Shaping a nanobody against ArsR

The target was the regulatory protein ArsR from Rhodomicrobium, or possibly one domain of it: MGKLDRTGGPKTDVAAGRGPVQAANMLRALANPHRLQILRLLDQAPHTVMDLCERLSLRQSLASQHLARLRLDGIVAAERQGHHVLYSLSNARARAILDILDVERPASPGSTRRGRAAEALDSRA

The starting nanobody, numbered sequentially along its chain, was: EVQLVESGGGVVQPGGSLRLSCAASGFTFSNSNLYWYRQAAGIERELIASINYNGRTYYVDSVKGRFTISRDNSENTMYLQMNSLRAEDTGLYYCTAQVFRPTGSGERAKIYWGQGTLVTVSS

Structure prediction before any mutation:
């Protein structure tokens, strides 16, 4: 067993960032209805905070707080493009959990015009 | 080294069709999220379509029903089928990938851009 640690021992999982503590932290970050809705939209496409607020009817301070939590936990990434910050779902395990949970998308095709993600994602080169 | 190379752009009549391709290398393509962006003259780039690693797609309203994004993980290639083209579809089309890579503190995604392929819709 010592010579076979590479065969998937618990320490190998912890060293790769997959141990029980990291898994529990992931689940805690996902355990919020607003954060799940945010992540479903970010799975569709990168969004600004303002786009998320509009599509989810959230106050900007609340959306920003959720995004900050998700960013610190390594679930979303933020990139500056011009005067805007674009968020995206950047964690493969979080994506897989969302797929298993089958989180309903909050926006219909009709409200996609309100979700100005495409316009807000215009590169501000 | 990550590379994204677009092809298939050209000049086409209004109402015509084009198929764009994005050949990718230097990363695990099947784990990536992929996007098409468009930049018209004097306008900033805009997202037009996305396809994530499990094949789920998204389209902006202006192209929905006319454009189809797809991926072929065995060929490391993403496609954009563009039908019913209009003059306002004219622009530089960029392939974009969100690539997942291990880091010293865990795993991090980074976005990479191709050089773009020009689509001109005019009579």
């Amino acid at each position: 067993m010592g010579k076979l640690d590479r065969t998937g021992g618990p320490k190998t999982d912890v060293a790769a960032g997959r141990g029980p503590v990291q898994a529990a932290n992931m689940l805690r970050a996902l355990a919020n209805p607003h954060r799940l809705q945010i992540l479903r939209l970010l799975d569709q496409a990168p969004h600004t905070v303002m786009d998320l607020c509009e599509r989810l009817s959230l106050r900007q301070s609340l959306a920003s707080q959720h995004l900050a939590r998700l960013r610190l936990d390594g679930i979303v990434a933020a990139e500056r493009q011009g005067h805007h910050v674009l968020y995206s779902l950047s964690n493969a395990r979080a994506r897989a959990i969302l797929d298993i949970l089958d989180v309903e998308r909050p926006a219909s095709p009709g409200s996609t015009r309100r979700g100005r993600a495409a316009e807000a994602l215009d590169s501000r080169a | 080294e990550v590379q994204l190379v677009e092809s298939g752009g050209g000049v086409v009549q209004p109402g015509g069709s084009l198929r764009l391709s994005c050949a990718a290398s230097g990363f695990t393509f099947s784990n990536s999220n992929l996007y098409w962006y468009r930049q018209a003259a004097g306008i900033e780039r805009e997202l037009i379509a996305s396809i994530n690693y499990n094949g789920r797609t998204y389209y902006v309203d202006s192209v929905k029903g006319r454009f189809t994004i797809s991926r072929d993980n065995s060929e490391n290639t993403m496609y954009l089928q563009m039908n019913s083209l209009r003059a306002e579809d004219t622009g530089l089309y960029y392939c974009t990938a969100q690539v997942f890579r291990p880091t010293g503190s865990g795993e991090r995604a980074k976005i990479y851009w191709g050089q773009g392929t020009l689509v001109t819709v005019s009579s």

All structures and outcomes here were computed, and none was checked by experiment.

For the first mutant, p.Arg108Pro in CDR3, predicted affinity rose relative to the starting design. Binder Arg108 had made no steady contact, whereas proline grazed target Ser90 in a shifted pose. So faint a contact explained little, but proline may have stiffened the loop in a useful shape. The swap was kept.

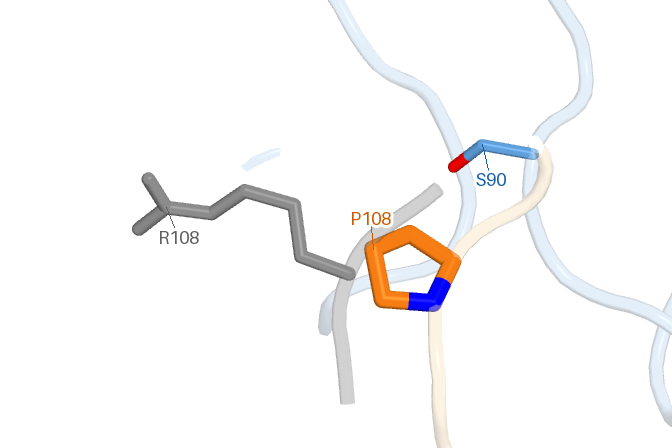
The p.Arg108Pro swap, with the old side chain in gray, the new one in orange and target Ser90 in blue. Only one of the repeated predictions is pictured each time, with dashes for its possible hydrogen bonds; some don't hold up in repeat predictions, and the text doesn't count them.

The CDR2 mutant p.Ser50Met was predicted to bind far less avidly than the best design so far. Serine had hydrogen-bonded to the backbone of target Gln44, while methionine lay against target Gln44, Ala45 and Pro46. The pose moved, adding packing elsewhere but breaking hydrogen bonds to target Arg95 and Asp99. The site apparently suited a small polar residue, and serine stayed.

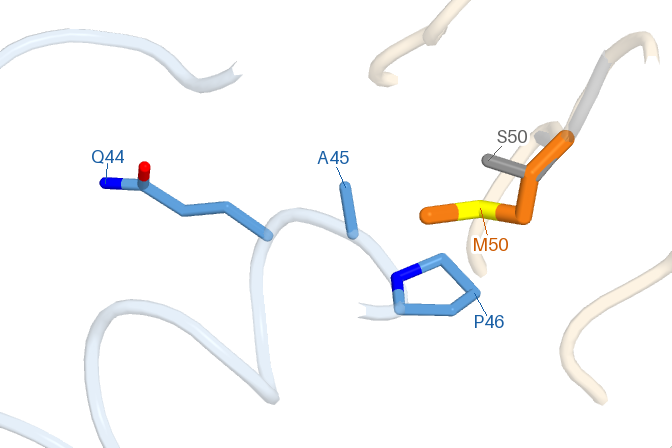
The p.Ser50Met swap with target Gln44, Ala45 and Pro46, the old binder laid onto the new pose.

If tested, p.Pro108Ser would be expected to come out behind the best design so far. Serine grazed target Ser90 just as proline had, but the pose shifted and binder Asn33 lost its hydrogen bond to target Arg95. Proline was retained, its edge over both arginine and serine suggesting that loop rigidity mattered.

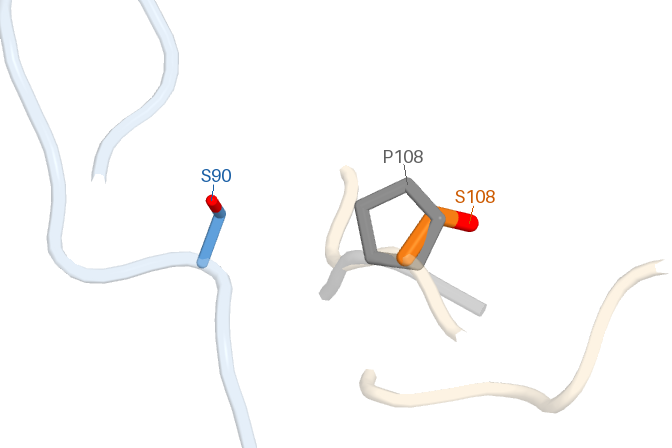
The p.Pro108Ser swap with target Ser90.

With p.Asn31Asp in CDR1, computed affinity fell. The backbone hydrogen bond to target Arg95 survived, and the side-chain hydrogen bond became a salt bridge as the pose shifted. These seemingly favorable contacts did not explain the loss, and the swap was dropped.

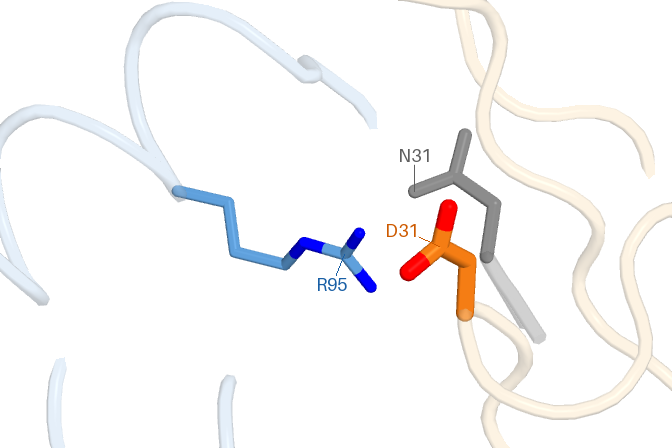
The p.Asn31Asp swap with target Arg95.

The mutant combining p.Ser32Ile in CDR1 with p.Tyr53Arg in CDR2 was modelled as binding less avidly. Isoleucine lost serine's faint contact with target Arg95. Tyrosine had rested on target Arg95 and Asp99, hydrogen-bonding to the latter. Arginine formed salt bridges with target Asp43 and Asp99 but brought its positive charge near Arg95. Repulsion may have offset the bridges, though neither swap was isolated. Both were discarded.

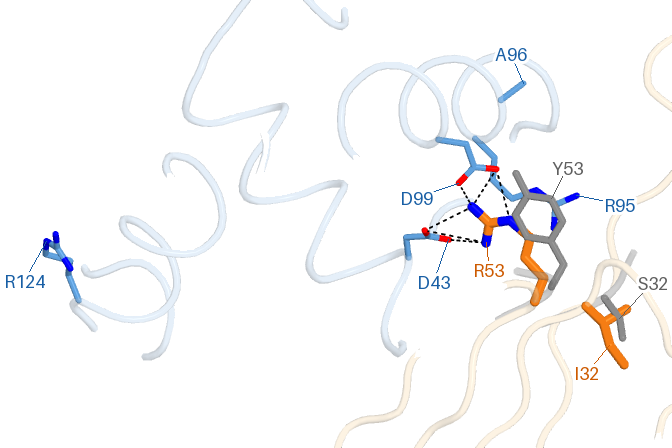
The p.Tyr53Arg and p.Ser32Ile swaps with target Asp43, Arg95 and Asp99.

In a test, p.Phe100Asp in CDR3 would be expected to finish far behind the best design so far. Phenylalanine had covered target Ser90, Asn91, Ala92 and Arg95, and with aspartate the binder could not be placed reliably. A short, charged side chain probably could not replace that broad nonpolar surface, so phenylalanine stayed.

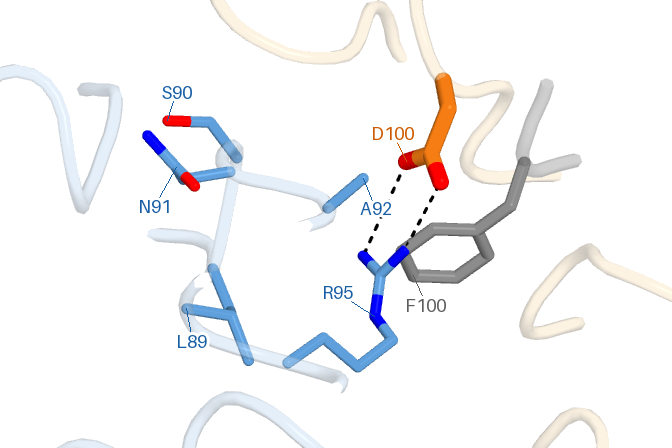
The p.Phe100Asp swap with target Ser90, Asn91, Ala92 and Arg95.

For the CDR3 pair p.Thr103Leu and p.Ile111Leu, predicted affinity rose. Threonine had leaned on target Arg93, whereas binder Leu103 reached both Ala92 and Arg93 and added a backbone hydrogen bond to the latter. Binder Ile111 had only skimmed target Pro46, Glu79 and Ser88, while leucine settled against Pro46. Better nonpolar packing at either site could have been responsible, and both swaps were carried forward.

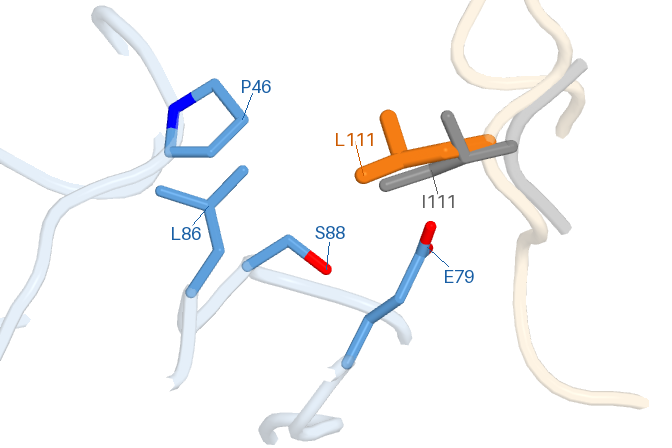
The p.Ile111Leu swap with target Pro46, Glu79, Leu86 and Ser88.

The CDR3 mutant with p.Phe100Trp and p.Ala109Asn was predicted to bind far less avidly. Phenylalanine had lain against target Asn91, Ala92 and Arg95, and alanine against target Ser90, with a hydrogen bond joining their backbones. No trustworthy pose emerged for the mutant. Either larger side chain might have crowded this close approach, and neither was kept.

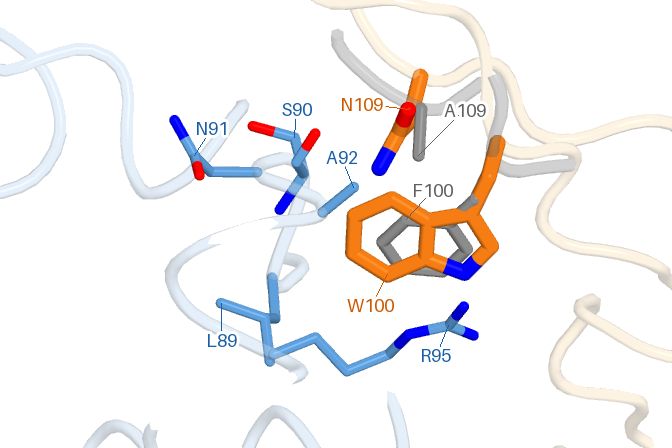
The p.Phe100Trp and p.Ala109Asn swaps laid onto the earlier pose, with target Ser90, Asn91, Ala92 and Arg95.

If tested together, p.Arg56Gly in CDR2 and p.Leu103Phe in CDR3 would be expected to trail the best design so far. Glycine gave up arginine's salt bridge to target Asp99 and merely brushed target Gln44. Phenylalanine kept leucine's contact with target Ala92 and its backbone hydrogen bond to target Arg93, but lost the packing against Arg93. Either loss could have mattered, and the pair was dropped.

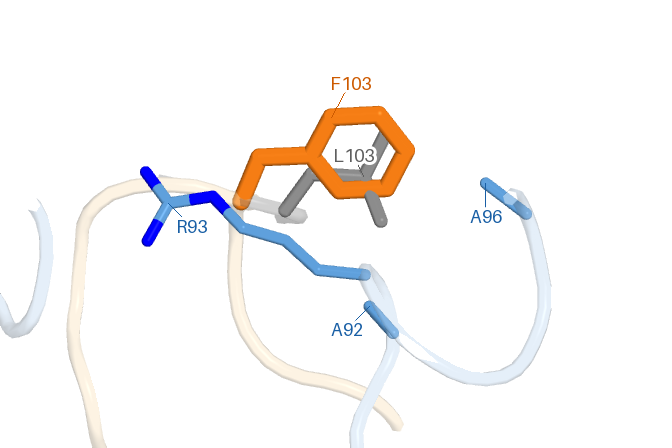
The p.Leu103Phe swap with target Ala92, Arg93 and Ala96.

With p.Phe100Ser and p.Leu103Trp, computed affinity fell steeply. The two original CDR3 residues had together covered target Asn91, Ala92, Arg93 and Arg95, and the mutant had no dependable pose. Serine may have offered too little surface or tryptophan too much bulk. Neither was adopted.

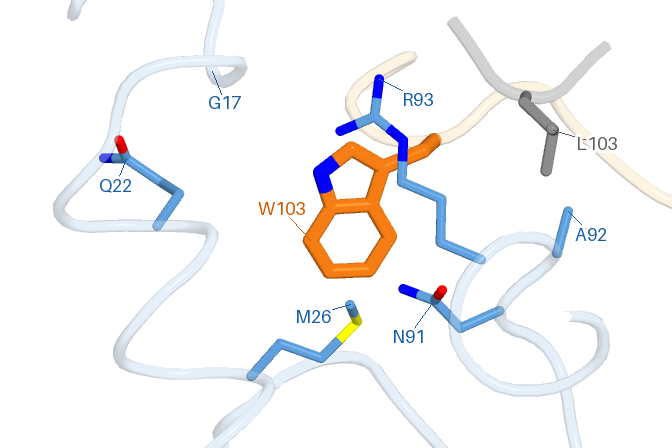
The p.Leu103Trp swap laid onto the earlier pose, with target Asn91, Ala92 and Arg93.

The p.Phe100Asp mutant, now made with both new leucines present, was again predicted to bind far less avidly. Packing against target Asn91, Ala92 and Arg95 gave way to an uncertain placement. The leucines apparently could not compensate, and the swap was rejected.

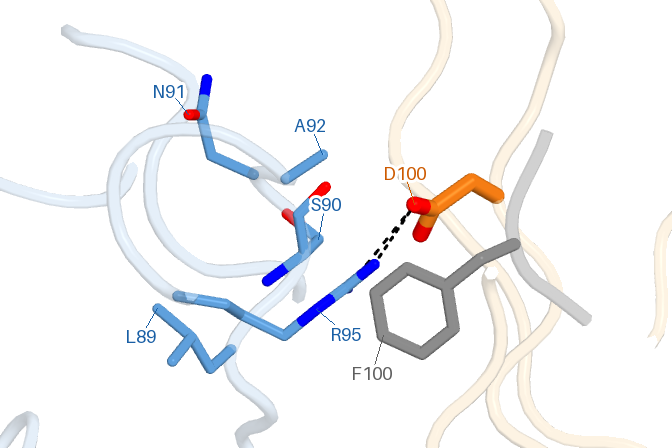
The p.Phe100Asp swap with target Asn91, Ala92 and Arg95.

In a test, p.Tyr58Gly in CDR2 with p.Phe100Leu in CDR3 would be expected to lag far behind the best design so far. Tyrosine had rested on target Gln44 and Arg55, and phenylalanine on target Asn91, Ala92 and Arg95. Neither replacement held a steady contact, and in the shifted pose binder Asn31 and Asn33 lost their hydrogen bonds to target Arg95. The costs of removing the two rings could not be separated, and both rings stayed.

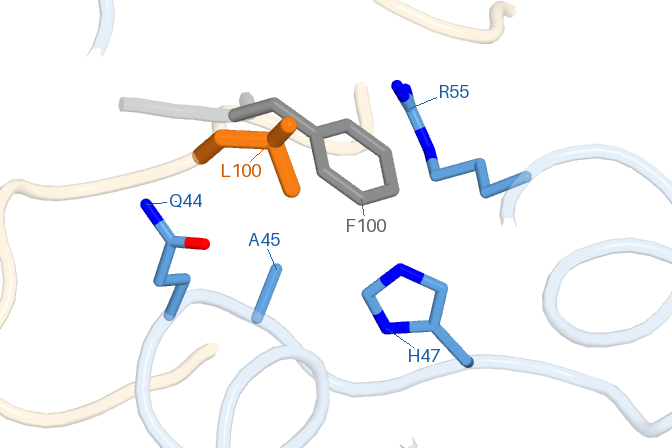
The p.Phe100Leu swap, the old binder laid onto the new pose, with target Gln44, Ala45, His47 and Arg55 drawn.

For p.Tyr53His in CDR2, predicted affinity rose. Histidine preserved tyrosine's packing against target Arg95 and its hydrogen bond to target Asp99, and added a hydrogen bond to Arg95. Binder Asn33 switched its hydrogen bond from target Arg95 to Asp43, while binder Ser50 and Asn52 gained bonds to target Gln44 and Asp43, respectively. A compact ring able to donate and accept hydrogen bonds, usually without arginine's positive charge, plausibly suited this patch of mixed charges. The swap was kept.

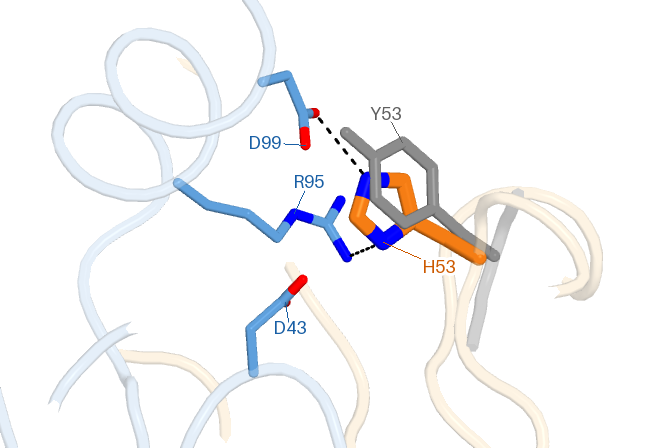
The p.Tyr53His swap with target Asp43, Arg95 and Asp99, the old binder laid onto the new pose.

The p.Phe100Met mutant was modelled as binding about as well as the best design so far. Phenylalanine had contacted target Ala92 and Arg95, and in a shifted pose methionine also reached target Leu89, Ser90 and Asn91. However, binder Leu103 lost its packing against target Ala92 and Arg93. The flexible, nonpolar chain seemed an adequate substitute, with gains and losses cancelling, but phenylalanine remained.

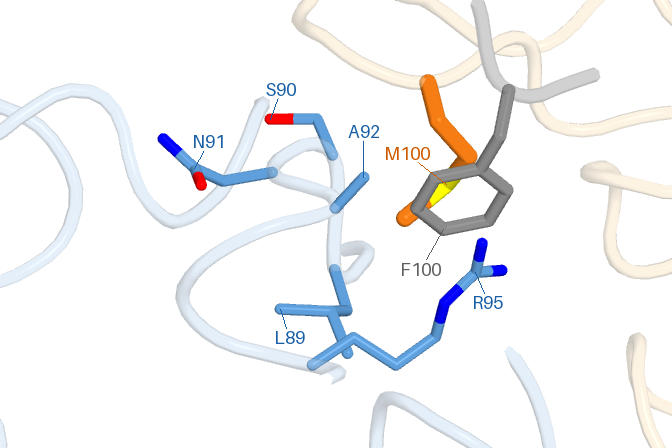
The p.Phe100Met swap with target Leu89, Ser90, Asn91, Ala92 and Arg95.

If tested, p.Tyr35Trp in CDR1 with p.Leu111Tyr in CDR3 would be expected to come out behind. Tryptophan kept the packing against target Ala45 and Pro46 and added a hydrogen bond to the backbone of target Gln44. Binder Tyr111 only skimmed target Pro46 and Ser88, where leucine had sat against Pro46. Hydrogen bonds from binder Glu44 to target His83 and binder Gln98 to target Ser88 also vanished. Added bulk at either site may have disturbed the fit, and both swaps were dropped.

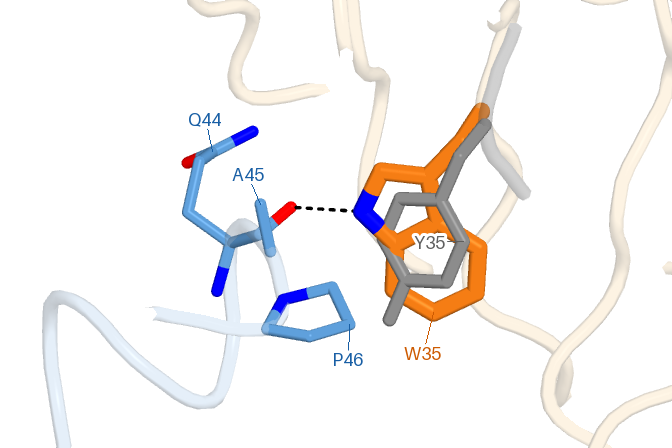
The p.Tyr35Trp swap with target Gln44, Ala45 and Pro46.

With p.Tyr35Phe and p.Phe100Ile, computed affinity fell sharply. Binder Phe35 still lay on target Ala45 and Pro46, and binder Ile100 still met target Ala92 and Arg95 while adding Asn91. Binder Leu103 lost its packing against target Arg93, but the contacts hardly explained so large a fall. Either the missing hydroxyl or isoleucine's branching might have contributed, and neither swap was kept.

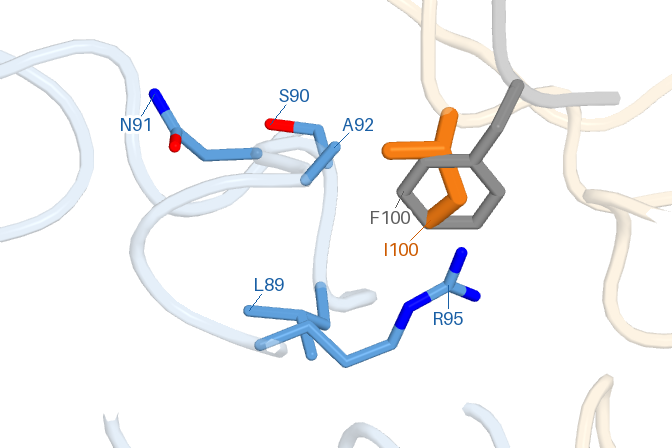
The p.Phe100Ile swap with target Asn91, Ala92 and Arg95.

The mutant pairing p.Asn33Leu in CDR1 with p.Gly104Met in CDR3 was predicted to bind far less avidly. Asparagine had hydrogen-bonded to both the backbone and side chain of target Asp43, whereas leucine only brushed target Leu42, Asp43 and Arg95. Methionine traded glycine's faint contact with target Arg93 for a backbone hydrogen bond to target Arg18. Lost polar contacts or lost glycine flexibility could have been the cause, and the pair was discarded.

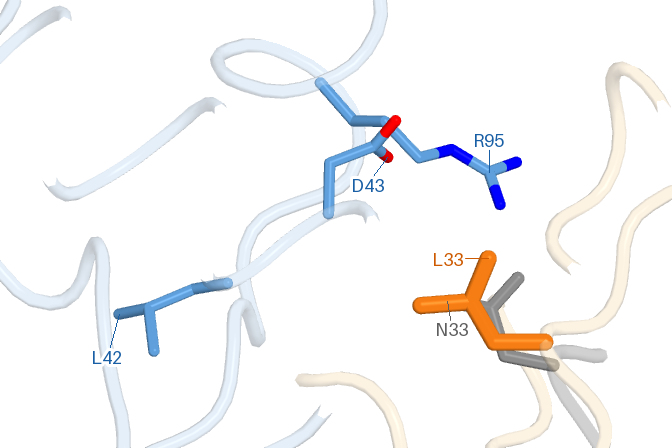
The p.Asn33Leu swap with target Leu42, Asp43 and Arg95.

The best design overall carried p.Tyr53His, p.Thr103Leu, p.Arg108Pro and p.Ile111Leu. It had a confidently modelled interface and was predicted to bind far better than the starting nanobody.

Its sequence was: EVQLVESGGGVVQPGGSLRLSCAASGFTFSNSNLYWYRQAAGIERELIASINHNGRTYYVDSVKGRFTISRDNSENTMYLQMNSLRAEDTGLYYCTAQVFRPLGSGEPAKLYWGQGTLVTVSS

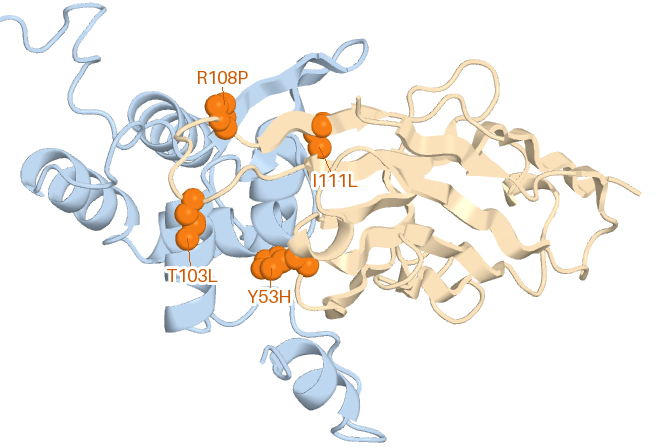
The final complex, with the target in pale blue, the binder in pale orange and the side chains that differ from the start as orange spheres.

Taken together, the predictions favored a binder that laid nonpolar CDR3 side chains against target Ala92, Arg93 and Arg95, with phenylalanine or methionine at binder position 100 and leucine at 103. They also favored proline at 108, probably for loop shape. Binder Leu111, introduced together with Leu103, joined Tyr35 on target Pro46, while binder Tyr58 covered target Gln44 and Arg55, and the small binder Ala109 lay close to target Ser90. Toward target Asp43, Gln44, Arg95 and Asp99, the preference was for compact hydrogen-bonding partners, namely binder Asn31, Asn33, Ser50 and His53.

The clearest things to avoid in these predictions were aspartate at binder position 100 or 31, methionine at 50 and loss of the proline at 108. Arginine at 53, leucine at 33, glycine at 56 or 58, leucine or isoleucine at 100, and larger aromatics at the packing sites were also disfavored, but only in paired swaps, so their individual costs remained uncertain.